# Substitutions in a minibinder against a barnase inhibitor

The target was a barnase inhibitor from Gammaproteobacteria.

Target sequence: MKHLGLDLRPGIVRLEDPLDADAVVERLAAAGFCAVRVDRAPVFDRETLMHALYQALQLPAWFGFNLDALADALAALEAINGRRWVLVFQDFTVLEDSDPELAETFCEIVDEACALPKAGLVAAVLLAGRT

Starting minibinder sequence: SPLNSEEKKRLVDRLMKEAWREIMARIDLTPENFGKAEDFYDELADYLLENVDEMSEKDIREKVREEAEEFLKSI

Predicted structure:
């Protein structure tokens, strides 16, 4: 993929090129999305995933820090100023290697949220890391 | 033999991930402290990558250890 904003599709988007997540966020923002980098530091388990999403999406204080609460929160995300949300991970393999079942469940939750008729969440872009 | 630039960048990535796991194992995990840890990680990683060519492997290892220890004392 050479032009990230042009090939974006709903749900989980895996990009194999060694791209910098901050550059991807900038390009998505220029294309009109509300893009956020989730793994500013490594996400490797339930707690780091939930806290990273809490910070990146500015989730409300009632957020329960569990998968059911996450599913509800992502399903209730709303567009900001007509922009729809895109999550960006610099290195999702960290979570896949550390907790593969959680990684799979997270991807399912994202796909379900992105499929809703009025989805505020468009996609999660999973980069291959910068190695 | 001395590491080249690419090898040093991979060392930075590995050491930063190890320090992060150690911090997460020891931190009083609140949203506020997590955000501070994220800021710490970003800033140190950026610093190391910007200066990697001017640092030896020993310098990189020492800098990561020292900064992570200092961060944990600060919270």

All structures and binding outcomes below were computed by a model, and none was measured experimentally.

Trial 1. Seemingly, the predicted affinity of p.Arg21Phe + p.Thr30Pro + p.Glu38Ser was far lower than that of the starting design. Binder Arg21, in the first helix, had packed against target Phe44 and hydrogen-bonded to Ser98. Binder Thr30, in the loop, had grazed target His51, and Glu38, in the second helix, had formed a salt bridge with target Arg40. The variant could not be placed reliably on the target, and the responsible substitution was unclear.

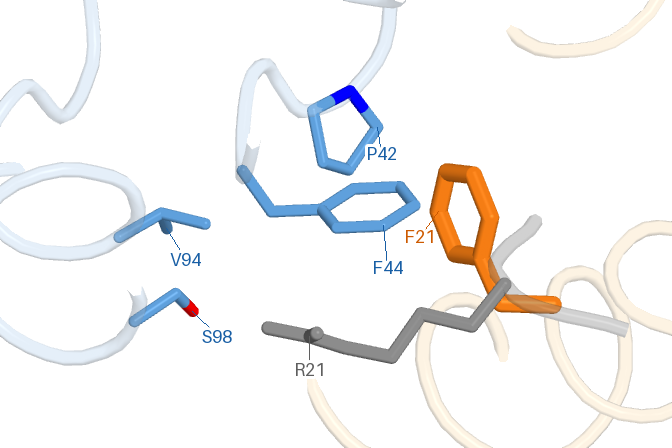
Position 21 in p.Arg21Phe, overlaid on the earlier pose near target Phe44 and Ser98, with the old side chain gray, the new one orange and target residues blue. Only one of the repeated predictions is pictured each time, with dashes for its possible hydrogen bonds; the text follows the consensus of the predictions, so the two can differ.

Trial 2. It would seem that p.Trp20Phe left predicted affinity far higher than that of the starting design. In the binder's first helix, Phe20 kept the tryptophan's packing against target Ala41, Pro42 and Phe44 but lost its hydrogen bond to the Pro42 backbone. Binder Glu38 also gained contact with target Ala41. The smaller, wholly nonpolar ring may have fitted this hydrophobic patch better. This variant became the current lead.

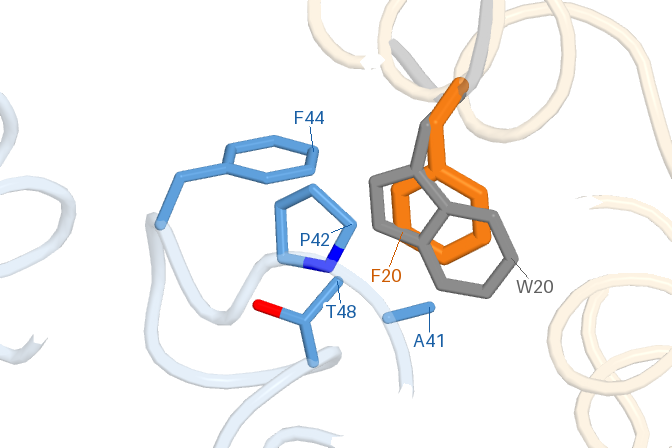
Substitution p.Trp20Phe beside target Ala41, Pro42 and Phe44.

Trial 3. The combination p.Met24Leu + p.Pro31Ser + p.Phe34Leu gave a far looser predicted binder than the current lead. Binder Met24, in the first helix, had rested on target Phe44 and Thr48. In the second helix, Pro31 had met target His51, Tyr54 and Gln55, while Phe34 had covered Thr48, His51, Ala52 and Gln55. No dependable binding mode emerged. Removing both rings plausibly cost nonpolar packing, although the individual effects could not be separated.

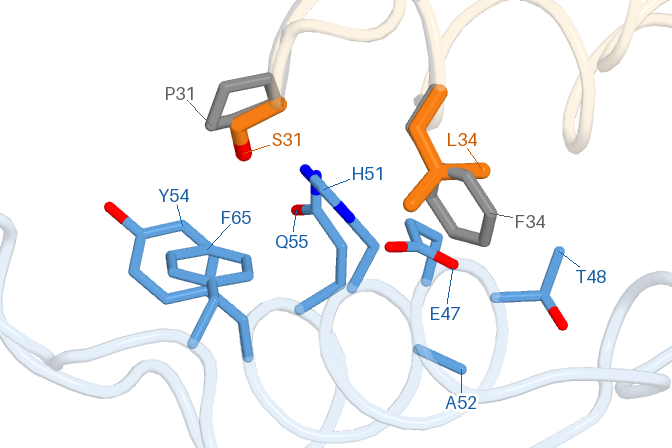
Substitutions p.Pro31Ser and p.Phe34Leu, overlaid on the earlier pose near target Thr48, His51, Tyr54 and Gln55.

Trial 4. With p.Arg21Pro + p.Met24His + p.Leu49Tyr, computed affinity appeared far below that of the current lead. Binder Arg21 and Met24 had both packed on target Phe44, whereas Leu49, in the second helix, had only brushed target Arg130. The model found no convincing complex. Proline may have distorted the first helix, and histidine brought polarity to a largely nonpolar contact, but neither was tested alone.

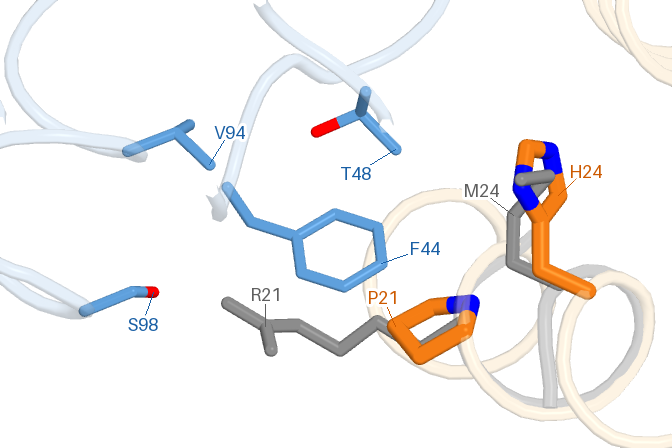
Substitutions p.Met24His and p.Arg21Pro, overlaid on the earlier pose near target Phe44, Thr48 and Ser98.

Trial 5. It would seem that p.Lys17Gly + p.Phe20Leu + p.Met24Leu lowered predicted affinity greatly from that of the current lead. Binder Lys17, in the first helix, had lain against target Pro42 and Val94 and formed a salt bridge with Asp91. Glycine removed that side chain and tends to destabilize helices, while the leucines reshaped the binder surface facing target Phe44. Any of these changes could have contributed, and the variant's placement was uncertain.

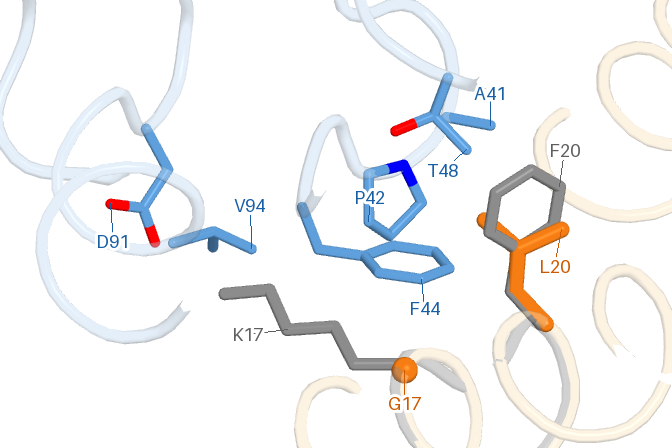
Substitutions p.Phe20Leu and p.Lys17Gly, overlaid on the earlier pose near target Pro42, Phe44, Asp91 and Val94.

Trial 6. The single substitution p.Phe20His produced a binder predicted to be far looser than the current lead. No reliable pose remained to replace the packing of binder Phe20 on target Ala41, Pro42 and Phe44. Histidine is also aromatic, but smaller and more polar, which suggested that this patch needed a sizeable hydrophobic ring.

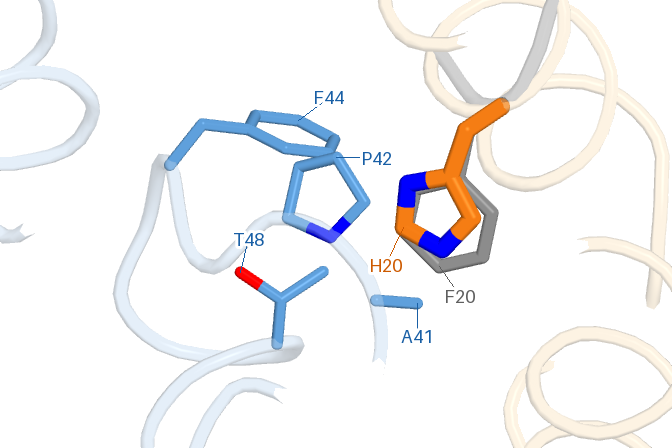
Substitution p.Phe20His, overlaid on the earlier pose beside target Ala41, Pro42 and Phe44.

Trial 7. Seemingly, the modelled affinity of p.Asp42Glu was far higher than that of the current lead. In the binder's second helix, Glu42 preserved the aspartate's salt bridge with target Arg40 and also packed against that residue. The extra methylene probably let the side chain lie along the arginine while keeping the charges paired. The gain came even though binder Lys17 lost contact with target Val94, and binder Glu38 with target Ala41. This variant became the current lead.

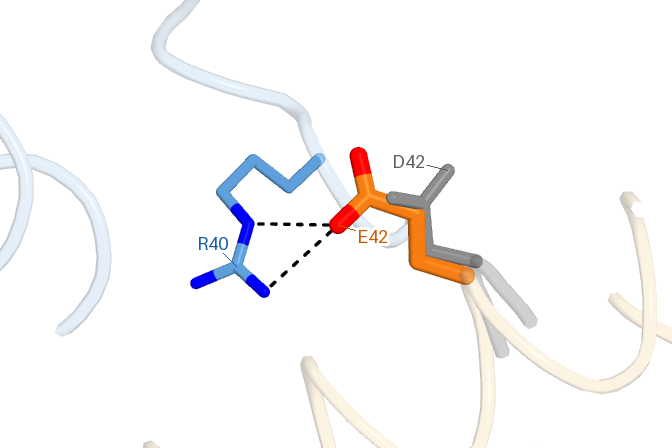
Substitution p.Asp42Glu beside target Arg40.

Trial 8. It would seem that p.Leu29Glu + p.Phe34Leu + p.Gly35Asn left expected affinity far below that of the current lead. Binder Leu29, in the loop, had packed on target Glu47 and His51. Glu29 kept only the Glu47 contact and put a negative charge near target Asp45 and Glu47. Binder Leu34 reached only His51, and binder Met24 and Pro31 also lost contacts. Binder Asn35 made new hydrogen bonds to target His51 and Gln55, but these apparently did not offset the repulsion and reduced packing.

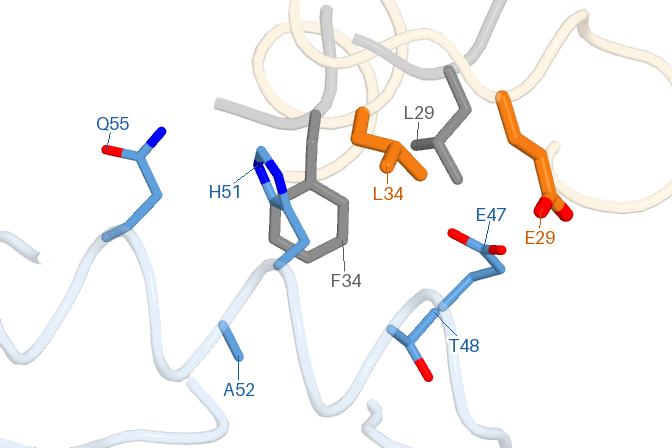
Substitutions p.Phe34Leu and p.Leu29Glu near target Glu47, Thr48, His51, Ala52 and Gln55.

Trial 9. Evaluation of p.Phe34Val yielded a far looser predicted binder than the current lead. Binder Phe34 had spanned target Thr48, His51, Ala52 and Gln55, and with valine the complex could not be modelled with confidence. Valine was probably too short to cover this face of the target helix, and it is also a poorer helix former. The reduced reach of leucine in trial 8 likewise pointed to a need for bulk.

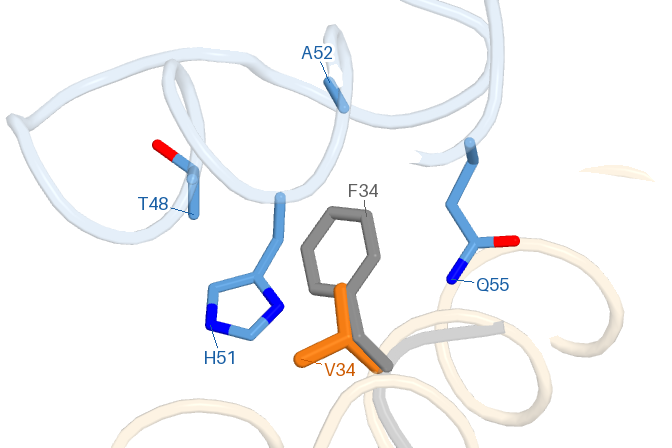
Substitution p.Phe34Val, overlaid on the earlier pose beside target Thr48, His51, Ala52 and Gln55.

Trial 10. Seemingly, the predicted affinity of p.Pro31Phe was about the same as that of the current lead. Binder Phe31 retained packing on target His51 and Tyr54 and extended to Phe65, but the backbone hydrogen bond to Gln55 disappeared. Binder Glu38 regained contact with target Ala41. These gains and losses may have cancelled, and proline was retained.

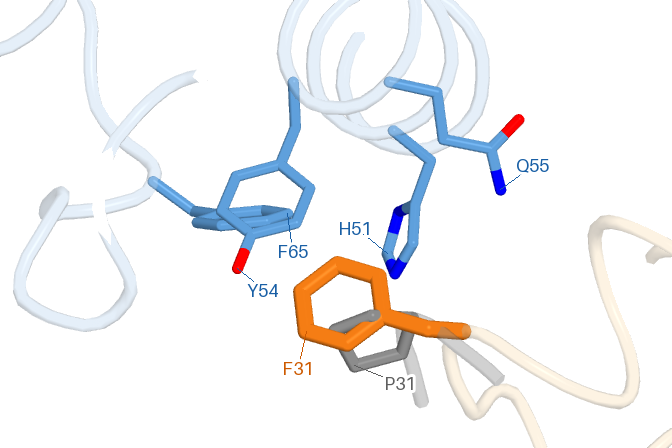
Substitution p.Pro31Phe beside target His51, Tyr54, Gln55 and Phe65.

Trial 11. It would seem that p.Asp13Glu + p.Arg21Glu + p.Tyr41Leu left computed affinity far lower than that of the current lead. Binder Asp13 and Arg21, in the first helix, had contacted target Thr131 and Phe44, respectively. Binder Tyr41, in the second, had packed on target Ala41 and Pro42. No trustworthy pose was obtained. Charge reversal toward an acidic target and loss of the tyrosine ring were both possible causes.

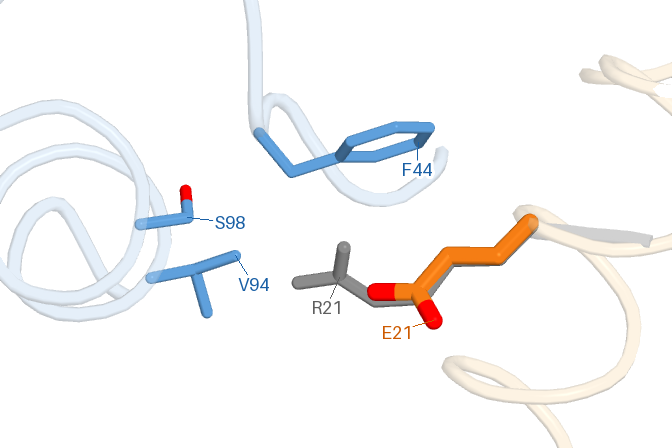
Substitution p.Arg21Glu, overlaid on the earlier pose near target Phe44, Val94 and Ser98.

Trial 12. The variant p.Phe20Val + p.Asp39Thr + p.Tyr41Trp was predicted to bind far more loosely than the current lead. Binder Phe20 and Tyr41 had converged on target Ala41 and Pro42 from different helices, and binder Asp39 had formed a salt bridge with target Arg40. Shrinking one side chain, enlarging the other and removing the charge may all have disturbed this region, but the variant had no well-defined pose to examine.

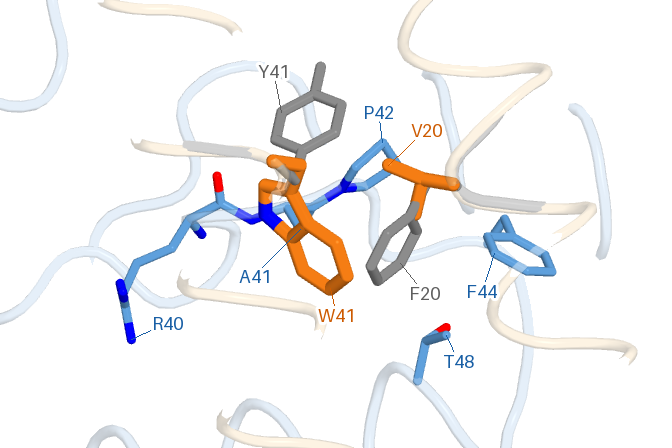
Substitutions p.Phe20Val and p.Tyr41Trp, overlaid on the earlier pose near target Arg40, Ala41, Pro42 and Phe44.

Trial 13. Seemingly, p.Met24Ile + p.Glu38Val + p.Ala45Phe had higher predicted affinity than the current lead. Binder Ile24 preserved packing on target Phe44 and Thr48. Binder Val38 gave up the salt bridge with target Arg40 but packed on both Arg40 and Ala41, while Phe45, in the second helix, just reached target Arg130. Binder Lys17 and Tyr41 gained contact with target Val94 and Arg40, respectively. Broader nonpolar packing may have outweighed the lost charge pair, though no single substitution could be credited. All three were carried into the current lead.

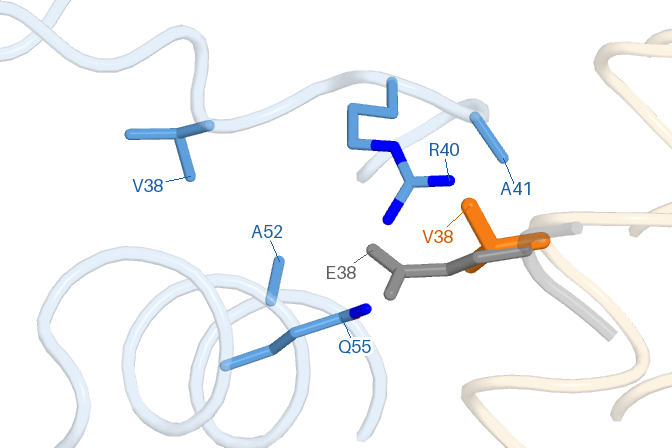
Binder substitution p.Glu38Val near the target's Val38, Arg40, Ala41, Ala52 and Gln55.

Trial 14. It would seem that p.Ile24Val left predicted affinity about where it was in the current lead. Binder Val24 still packed against target Phe44 and Thr48, suggesting that the extra carbon of isoleucine added little there. Isoleucine was kept.

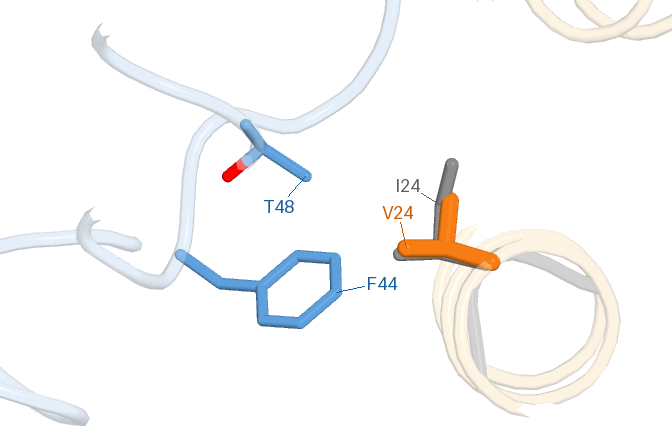
Substitution p.Ile24Val beside target Phe44 and Thr48.

Trial 15. The combination p.Phe20Tyr + p.Ile24Tyr + p.Phe45Glu gave a looser predicted binder than the current lead. Binder Tyr20 kept the phenylalanine's contacts, and Tyr24 retained its predecessor's packing while adding hydrogen bonds to target Asp45 and Glu47. Binder Glu45 formed a salt bridge with target Arg130, but binder Tyr41 lost contact with target Arg40. The contacts did not readily explain the decline, although stripping water from the new polar groups may have cost more than their bonds returned.

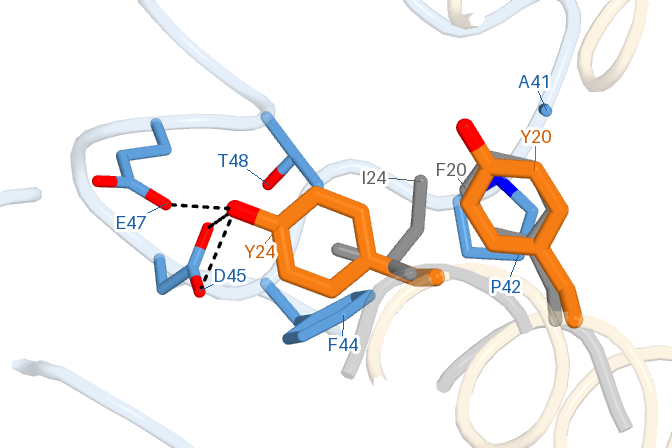
Substitutions p.Phe20Tyr and p.Ile24Tyr near target Pro42, Phe44, Asp45, Glu47 and Thr48.

Trial 16. Seemingly, the modelled affinity of p.Lys17Leu was about equal to that of the current lead. Binder Leu17 packed on target Pro42 and Val94, as lysine had, but could not form the salt bridge with Asp91. That charge pair therefore appeared dispensable when packing was preserved. Lysine was retained.

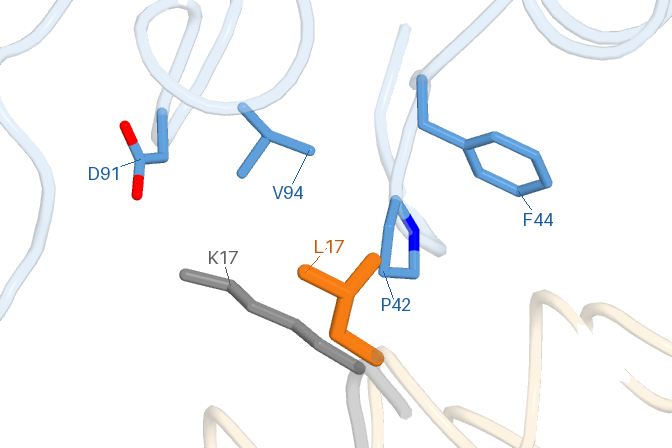
Substitution p.Lys17Leu beside target Pro42, Asp91 and Val94.

The best design overall came from trial 13 and carried p.Trp20Phe + p.Met24Ile + p.Glu38Val + p.Asp42Glu + p.Ala45Phe. Its interface was modelled with confidence, and its predicted affinity was far higher than that of the starting design.

Final minibinder sequence: SPLNSEEKKRLVDRLMKEAFREIIARIDLTPENFGKAVDFYEELFDYLLENVDEMSEKDIREKVREEAEEFLKSI

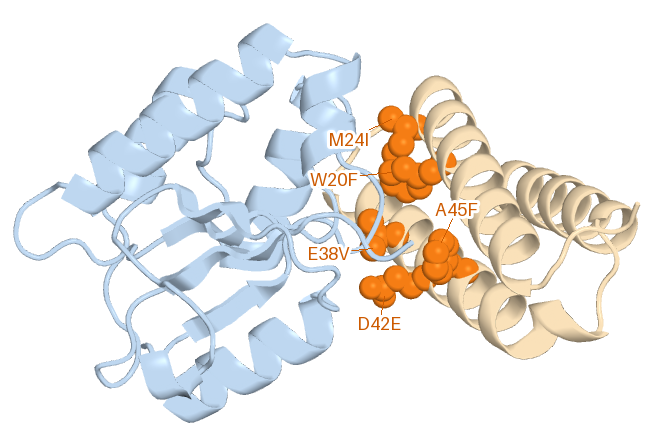
The final complex, with the target pale blue, the binder pale orange and side chains that differ from the start as orange spheres.

The predictions favored hydrophobic rings at binder positions 20 and 34, with phenylalanine covering target Ala41, Pro42 and Phe44 from the former and Thr48, His51 and Ala52 from the latter. Around target Arg40, they favored acidic side chains combined with packing. Glutamate clearly outperformed aspartate at binder position 42, and the best design also placed Val38, Asp39 and Tyr41 there. Other binder positions allowed some choice: isoleucine or valine at 24, lysine or leucine at 17, and proline or phenylalanine at 31. Binder Arg21 and Leu29 contributed packing but were never changed alone.

The clearest substitutions to avoid were histidine at binder position 20 and valine at 34. Evidence from combinations also argued, less firmly, against proline or glycine within the first helix and against an acidic side chain at 29, near target Asp45 and Glu47. Added hydrogen bonds and salt bridges did not by themselves ensure higher predicted affinity, and the favored designs were those that preserved close nonpolar packing.